Q: What surface of the target, an ACB domain-containing protein, does this nanobody cover? These are the starting sequences.

Target: MPSAEFEEKAKAVSNLKTRPDDDALLKLYGLYKQATVGDNNTDKPGMFDLKGKYKWQAWKDLEGTSQEDAEQQYIAFATELIEKDN

Starting nanobody: QLQLVESGGGLVQAGGSLRLSCTASGRIDDGGWFRQGPGKEREFVASIDDFIGYTYYADSVKGRFTISRDNAKNTLYLQMNSLKSEDTAVYYCAKGRNTGLFSDKPSESDMDVWGKGTRVTVSS

Predicted complex (target, then binder):
Amino acid sequence: MPSAEFEEKAKAVSNLKTRPDDDALLKLYGLYKQATVGDNNTDKPGMFDLKGKYKWQAWKDLEGTSQEDAEQQYIAFATELIEKDN
Amino acid sequence: QLQLVESGGGLVQAGGSLRLSCTASGRIDDGGWFRQGPGKEREFVASIDDFIGYTYYADSVKGRFTISRDNAKNTLYLQMNSLKSEDTAVYYCAKGRNTGLFSDKPSESDMDVWGKGTRVTVSS
């Protein structure tokens, strides 16, 4: 189970005043999946699902990162985004 | 073919609440709610993305409406509180296109599948 701090940061980034840019959204997504699920063992999405392919790859690129380490990286990055949103 | 079906509309007094549901026959990626009031163009209400669940709200509804989803049920929700007469409209749910990276504030052109709408009437 992810920590209360992790869940708090996840909620906060979903409500920022300014939407995070594409690279930030993909990084948050990948870290979230790695922290909550672990390594990406799913099949790569098909040719016409471009958004799905970017999401899949962002998670796949974190293969081997422990769930605990992914959680800490998520919290650190989310905190940075929250602080910049002022 | 993906189909979206809205429910939960009806007549409600000002100050009241309604919860709209949009059940899909398959996966909703980015989802949104739009509305069209009498004699007006359809306008954006709220959206939720398929990356981090980022939500965005039209200024006229911010703080009163909440978008959410249940991916296990392929369902979007719109919780509408503190309703006003100007909220009277046909409410439509929509699924965003998946052919590119992200859009900023969603527009009608960012949506590729629409529901048939559910009518909400707010009486004084």

A: It covers a largely helical surface, with a hydrophobic patch around target Val13, Leu25 and Leu28, a loop from Leu16 to Pro20, and two positive charges, Lys51 and Lys55. All structures and binding effects here are computed, not measured. Numbering runs sequentially along each chain and follows no antibody scheme.

Q: What does the binder swap Ile52Val do?

A: It is predicted to impair binding. Ile52 rests against target Val13, Leu25 and Leu28, and the mutant cannot be placed reliably on the target. Valine is one carbon smaller, so it may fill that patch less well. The starting design remains the incumbent, the best so far and the one that receives the next swap.

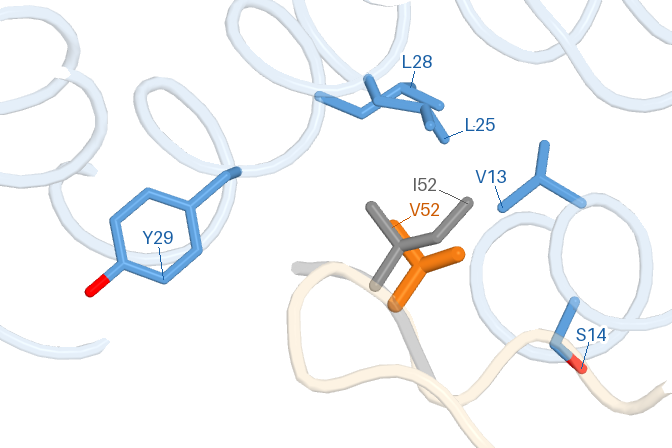
Ile52Val near target Val13, Leu25 and Leu28, with the old side chain gray, the new one orange and target residues blue. The close-ups each come from a single predicted structure, whose polar contacts are dashed; some don't hold up in repeat predictions, and the text doesn't count them.

Q: What about Asp49Gln in the binder?

A: Predicted binding is reduced. Binder Asp49 only grazes target Arg19 and Leu25, and the mutant's position is uncertain. Glutamine adds length and removes a negative charge, but such faint contacts do not explain the loss.

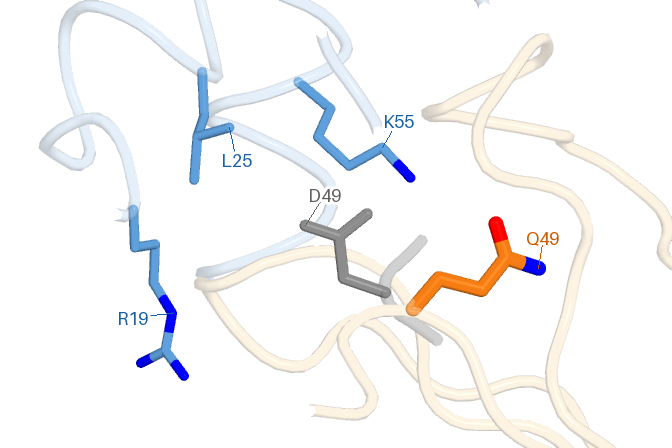
Binder Asp49Gln beside target Arg19, Leu25 and Lys55.

Q: How does Asn98Thr fare?

A: This mutant is a poorer predicted binder. Asn98 lightly brushes the target from Phe48 to Lys51, and no dependable arrangement emerges with threonine. Branching next to the backbone might disturb the shape of the binder's loop.

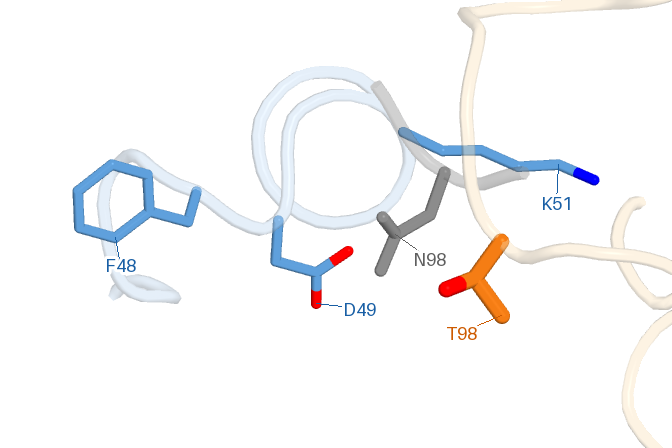
Asn98Thr with target Phe48, Asp49 and Lys51.

Q: And Tyr54Asn in the binder?

A: It is predicted to bind more weakly. Binder Tyr54 lies against target Ser14, Leu16, Arg19 and Pro20 and hydrogen bonds to the backbone of Leu16 and Arg19. The mutant's placement is unresolved, but asparagine is probably too short to supply both the packing and those bonds.

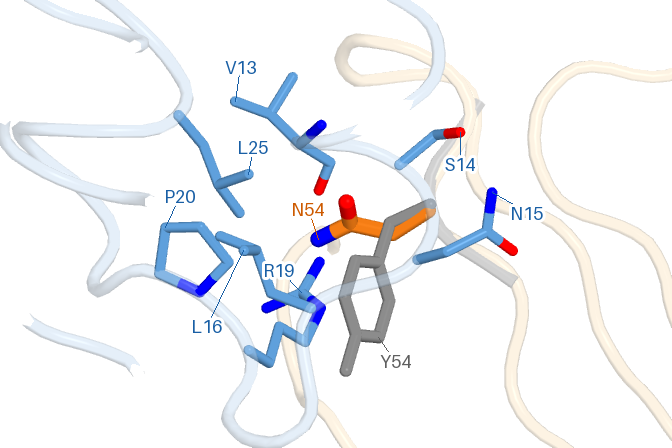
Tyr54Asn laid onto the incumbent's pose, near target Ser14, Leu16, Arg19 and Pro20.

Q: What happens with Leu101Phe?

A: Predicted binding is improved, and this mutant becomes the incumbent. Leu101 makes only glancing contact with target Asp22, and Phe101 makes equally light contact with target Lys51. A broad, flat ring may suit the space better, though these contacts alone do not account for the gain.

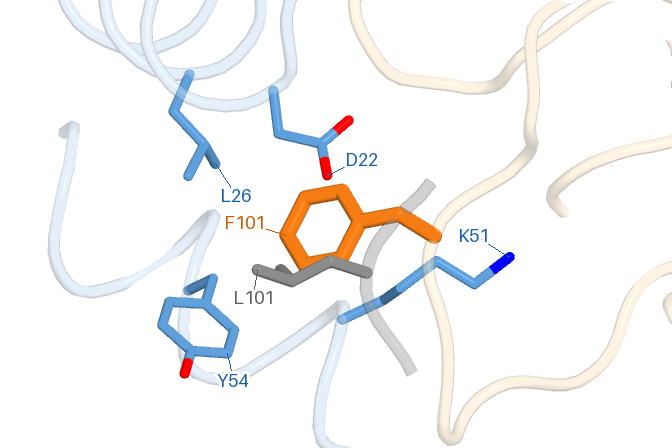
Leu101Phe among target Asp22, Leu26, Lys51 and Tyr54.

Q: With Phe101 in place, what does Thr99Val do?

A: It is predicted to impair binding. Thr99 skims target Phe48 and Leu50, whereas valine keeps no consistent contact with the target. The swap replaces a hydroxyl with a methyl group, so the hydroxyl may help the binder's loop or favor exposure to water.

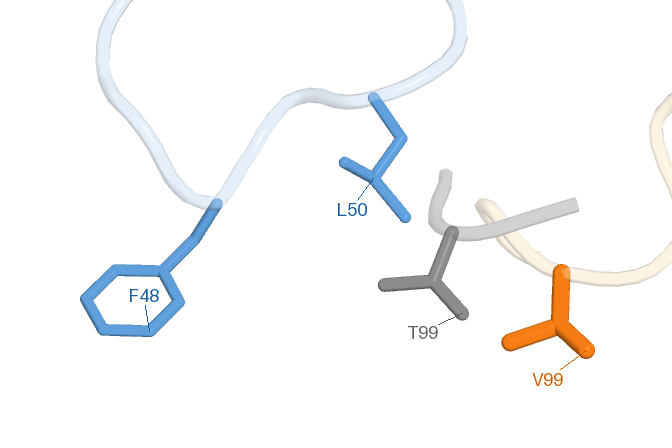
Thr99Val next to target Phe48 and Leu50.

Q: What is the effect of Asp30Trp?

A: Predicted binding is greatly reduced. Asp30 forms a salt bridge with target Lys51, and the mutant has no trustworthy docked position. A bulky, neutral tryptophan cannot replace that charge pairing, which is a likely cause.

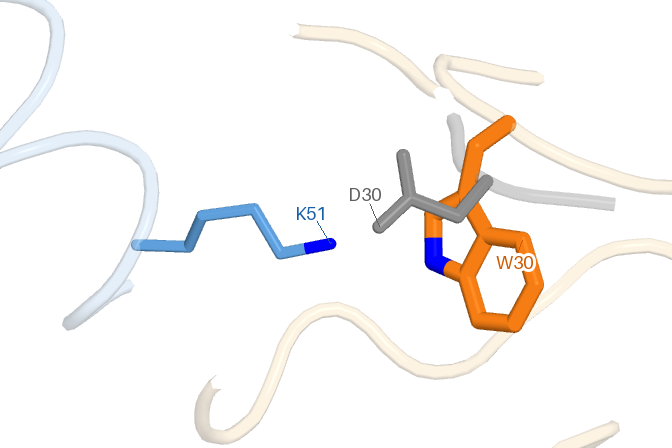
Asp30Trp with target Lys51.

Q: How about Asn98Tyr?

A: This mutant is predicted to bind far more weakly. In the incumbent, the backbone of Asn98 hydrogen bonds to the backbone of target Lys51. With tyrosine, the complex cannot be modelled confidently. Although that bond uses no side chain atoms, a large ring could push the loop out of position to make it.

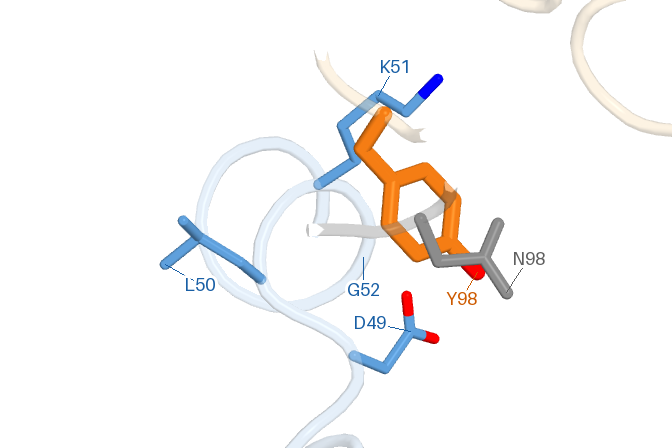
Asn98Tyr laid onto the incumbent's pose, beside target Asp49, Leu50, Lys51 and Gly52.

Q: What does Phe101Ile give?

A: It gives a much poorer predicted binder. Phe101 only brushes target Lys51 in this model, and the mutant's placement is uncertain, so the contacts leave the size of the loss unexplained. Both leucine and isoleucine trail phenylalanine, suggesting that hydrophobicity alone is not enough here.

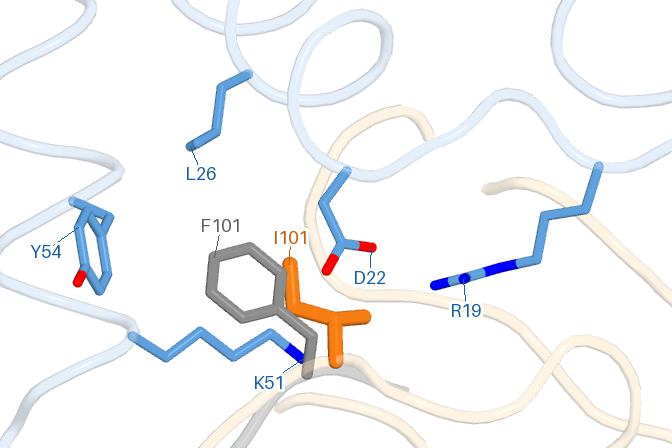
Phe101Ile near target Asp22, Leu26, Lys51 and Tyr54.

Q: And the binder swap Tyr54Trp?

A: It is predicted to impair binding severely. Both rings lie against target Ser14, Leu16, Thr18, Arg19 and Pro20, but tryptophan lacks tyrosine's hydroxyl and loses the hydrogen bonds to the Leu16 and Arg19 backbone.

The effects spread. Binder Asp50 loses its backbone hydrogen bond to target Lys55, and binder Thr55 loses its backbone pairing with target Ser14 and its bond to Asn15. In exchange, binder Asp29 forms a salt bridge with target Lys55, while binder Ile52 and Asn98 meet target Pro20 and Asp49, respectively. These additions apparently cannot repay the lost hydrogen bonds.

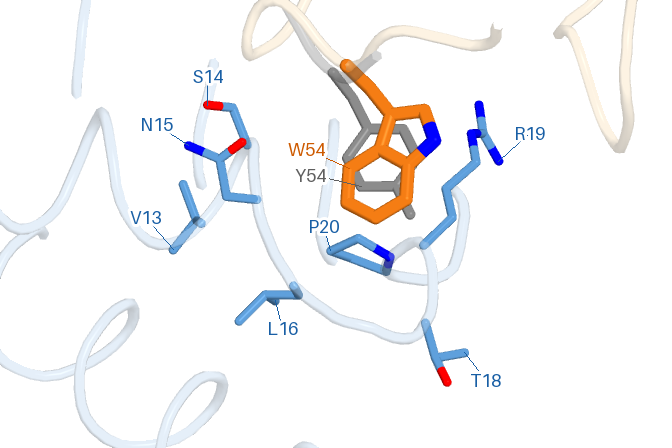
Tyr54Trp against target Ser14, Leu16, Thr18, Arg19 and Pro20.

Q: How does Phe51Ile compare with the incumbent?

A: It is predicted to bind more tightly, so Ile51 joins Phe101 in the new incumbent. Phe51 contacts target Leu25, Leu26 and Lys55, while isoleucine contacts Leu25, Tyr29 and Lys51. Neighboring binder Ile52 also reaches target Tyr29, although binder Arg97 loses a backbone hydrogen bond to target Lys51. The smaller, branched side chain may let the two isoleucines settle together onto the hydrophobic patch.

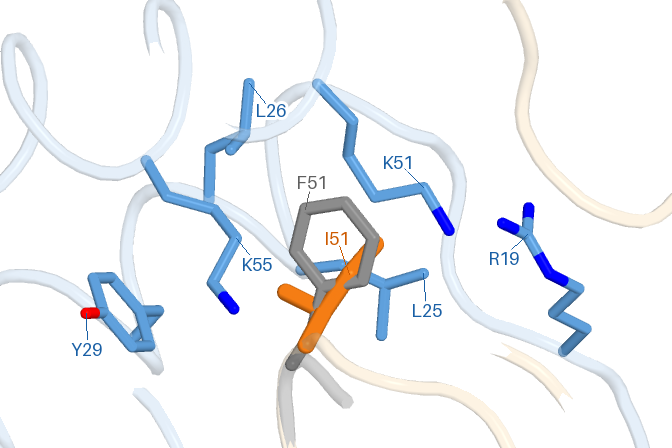
Phe51Ile among target Leu25, Leu26, Tyr29, Lys51 and Lys55.

Q: What about Ile52His next door?

A: Predicted binding is sharply reduced. Ile52 now nestles against target Val13, Leu25, Leu28 and Tyr29, and histidine yields no reliable bound structure. Its polar ring is probably a poor match for this greasy surface. Taken with the valine mutant, this suggests that both size and hydrophobicity matter.

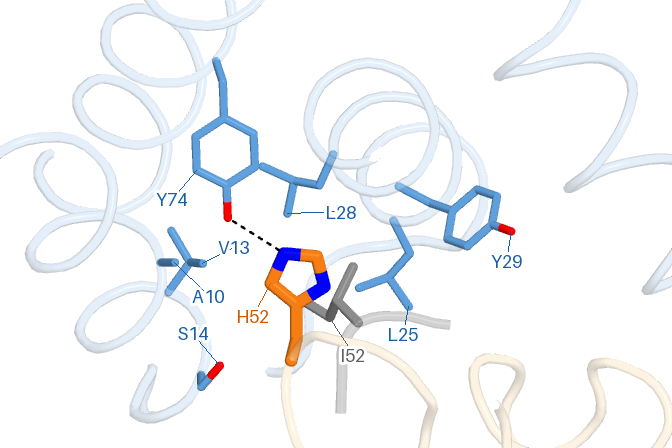
Ile52His with target Val13, Leu25, Leu28 and Tyr29.

Q: What comes of Phe101Tyr?

A: The mutant is a far poorer predicted binder. In the current incumbent, Phe101 sits against target Asp22, Leu26 and Lys51. Tyrosine keeps the first two and touches target Tyr54, but both it and binder Ile51 lose contact with target Lys51. The added hydroxyl may be costly to bury, or may shift the ring.

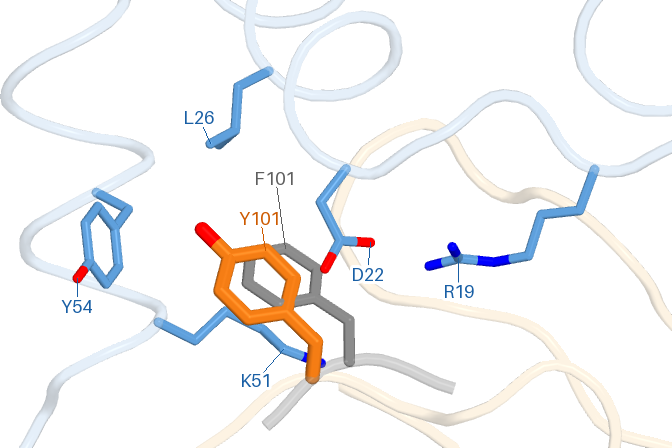
Phe101Tyr beside target Asp22, Leu26, Lys51 and Tyr54.

Q: And Asn98Phe?

A: It is predicted to bind much more weakly. The backbone hydrogen bond between Asn98 and target Lys51 disappears, and phenylalanine finds no lasting target contact. Threonine, tyrosine and phenylalanine all fall short, perhaps because small, polar asparagine supports a loop shape that branched or bulky residues disfavor.

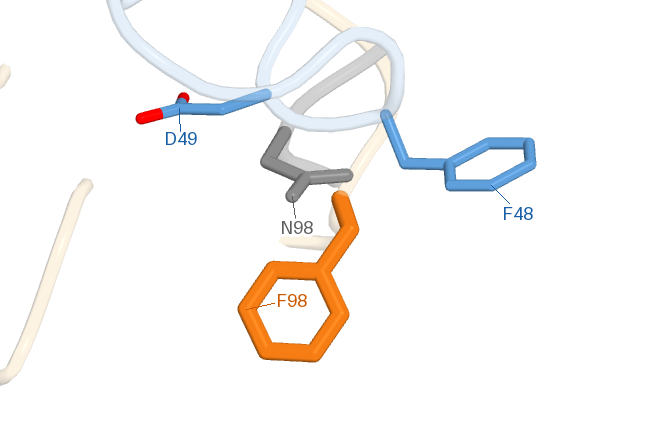
Asn98Phe near target Phe48 and Asp49.

Q: What does Asp50Ile do?

A: It is predicted to impair binding greatly. Asp50 holds target Lys55 through both a salt bridge and a backbone hydrogen bond, and where the mutant sits is unclear. Isoleucine cannot pair with the charge, so it probably leaves the lysine facing an unsuitable nonpolar group.

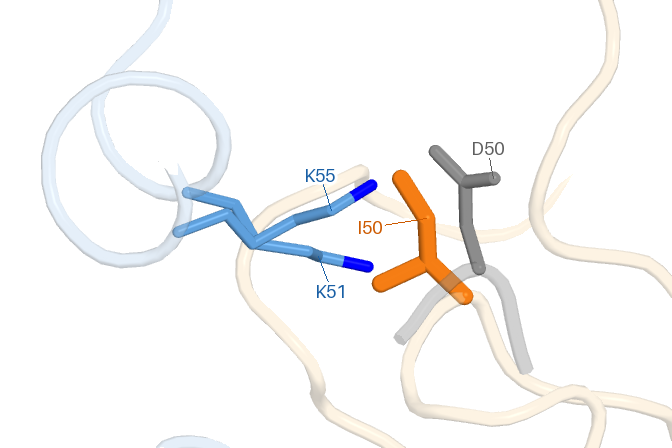
Asp50Ile laid onto the incumbent's pose, with target Lys51 and Lys55.

Q: How does the binder respond to Thr55Lys?

A: Predicted binding is improved, and the swap is carried into the incumbent. Thr55 pairs backbone to backbone with target Ser14, with further hydrogen bonds to that residue's backbone and to target Asn15. Lysine keeps the backbone pairing and trades the other two for a hydrogen bond to Ser14 itself. Its reach may offer better geometry, but no salt bridge appears, and the contacts do not clearly explain the gain.

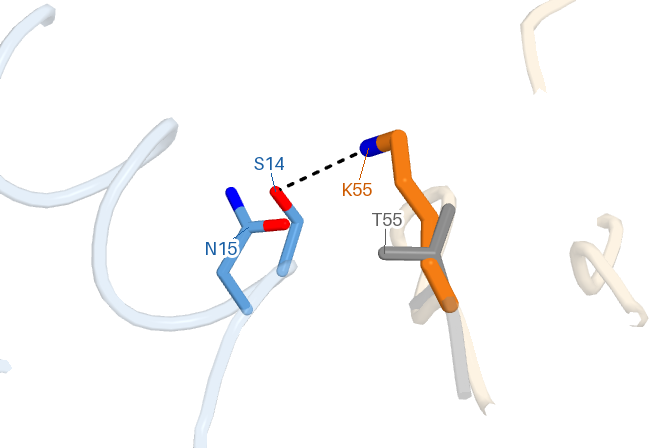
Thr55Lys alongside target Ser14 and Asn15.

Q: What about Tyr54Arg in the binder?

A: This mutant is predicted to bind more weakly. Arginine keeps tyrosine's hydrogen bond to the target Leu16 backbone and bonds to the backbone of Lys17 in place of Arg19. It still leans on target Arg19, but no longer on Ser14, Leu16 or Pro20.

Elsewhere, binder Ile51 trades target Lys51 for Leu26, binder Asp104 meets target Arg19, and binder Ile52 loses target Val13 and Tyr29. Hydrogen bonding without the ring's packing seems insufficient, and tyrosine stays.

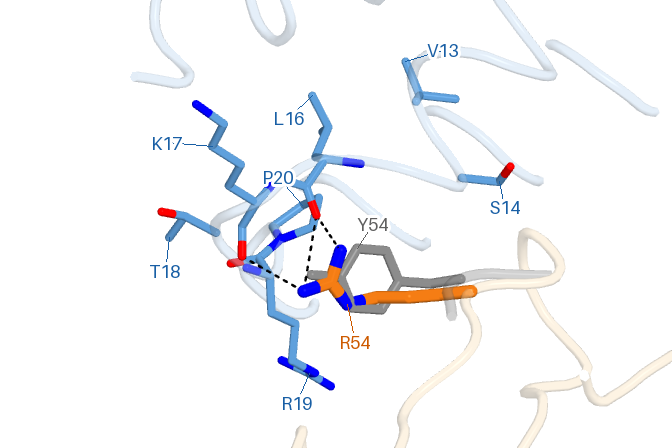
Tyr54Arg near target Ser14, Leu16, Lys17, Arg19 and Pro20.

Q: Which design ranks highest overall?

A: The one carrying Phe51Ile, Thr55Lys and Leu101Phe. It is a far better predicted binder than the starting design, and its interface is modelled with confidence.

Final nanobody: QLQLVESGGGLVQAGGSLRLSCTASGRIDDGGWFRQGPGKEREFVASIDDIIGYKYYADSVKGRFTISRDNAKNTLYLQMNSLKSEDTAVYYCAKGRNTGFFSDKPSESDMDVWGKGTRVTVSS

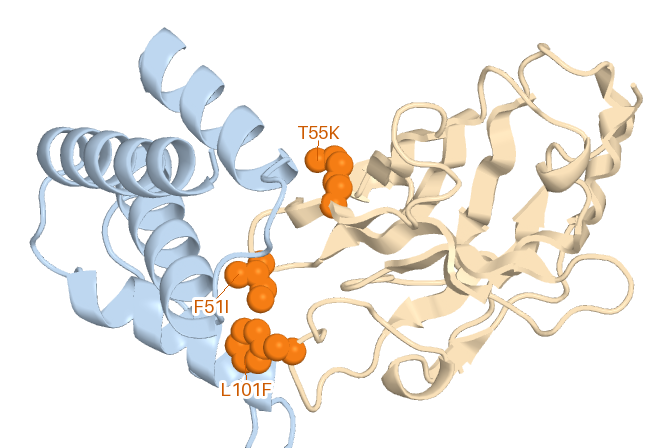
The whole final complex, with the target pale blue, the binder pale orange and the side chains that differ from the start as orange spheres.

Q: What does this target want from a binder?

A: The predictions favor branched hydrophobic side chains at binder positions 51 and 52, where two isoleucines cover target Val13, Leu25, Leu28 and Tyr29. They favor acidic partners for the lysines, with binder Asp30 facing target Lys51 and binder Asp50 facing target Lys55. At binder position 54, tyrosine supplies both a ring to lie along the target loop and a hydroxyl to bond to its backbone.

Phenylalanine is preferred at binder position 101, against target Asp22, Leu26, Lys51 and Tyr54. Backbone hydrogen bonds complete the interface, from binder Lys55, Asn98 and Phe102 to target Ser14, Lys51 and Arg19, respectively.

On the binder, the predictions argue against removing the acids at 30, 49 and 50, putting a smaller or polar residue at 52, or replacing Tyr54. They also disfavor a ring or threonine at 98, valine at 99, and an aliphatic side chain or added hydroxyl at 101.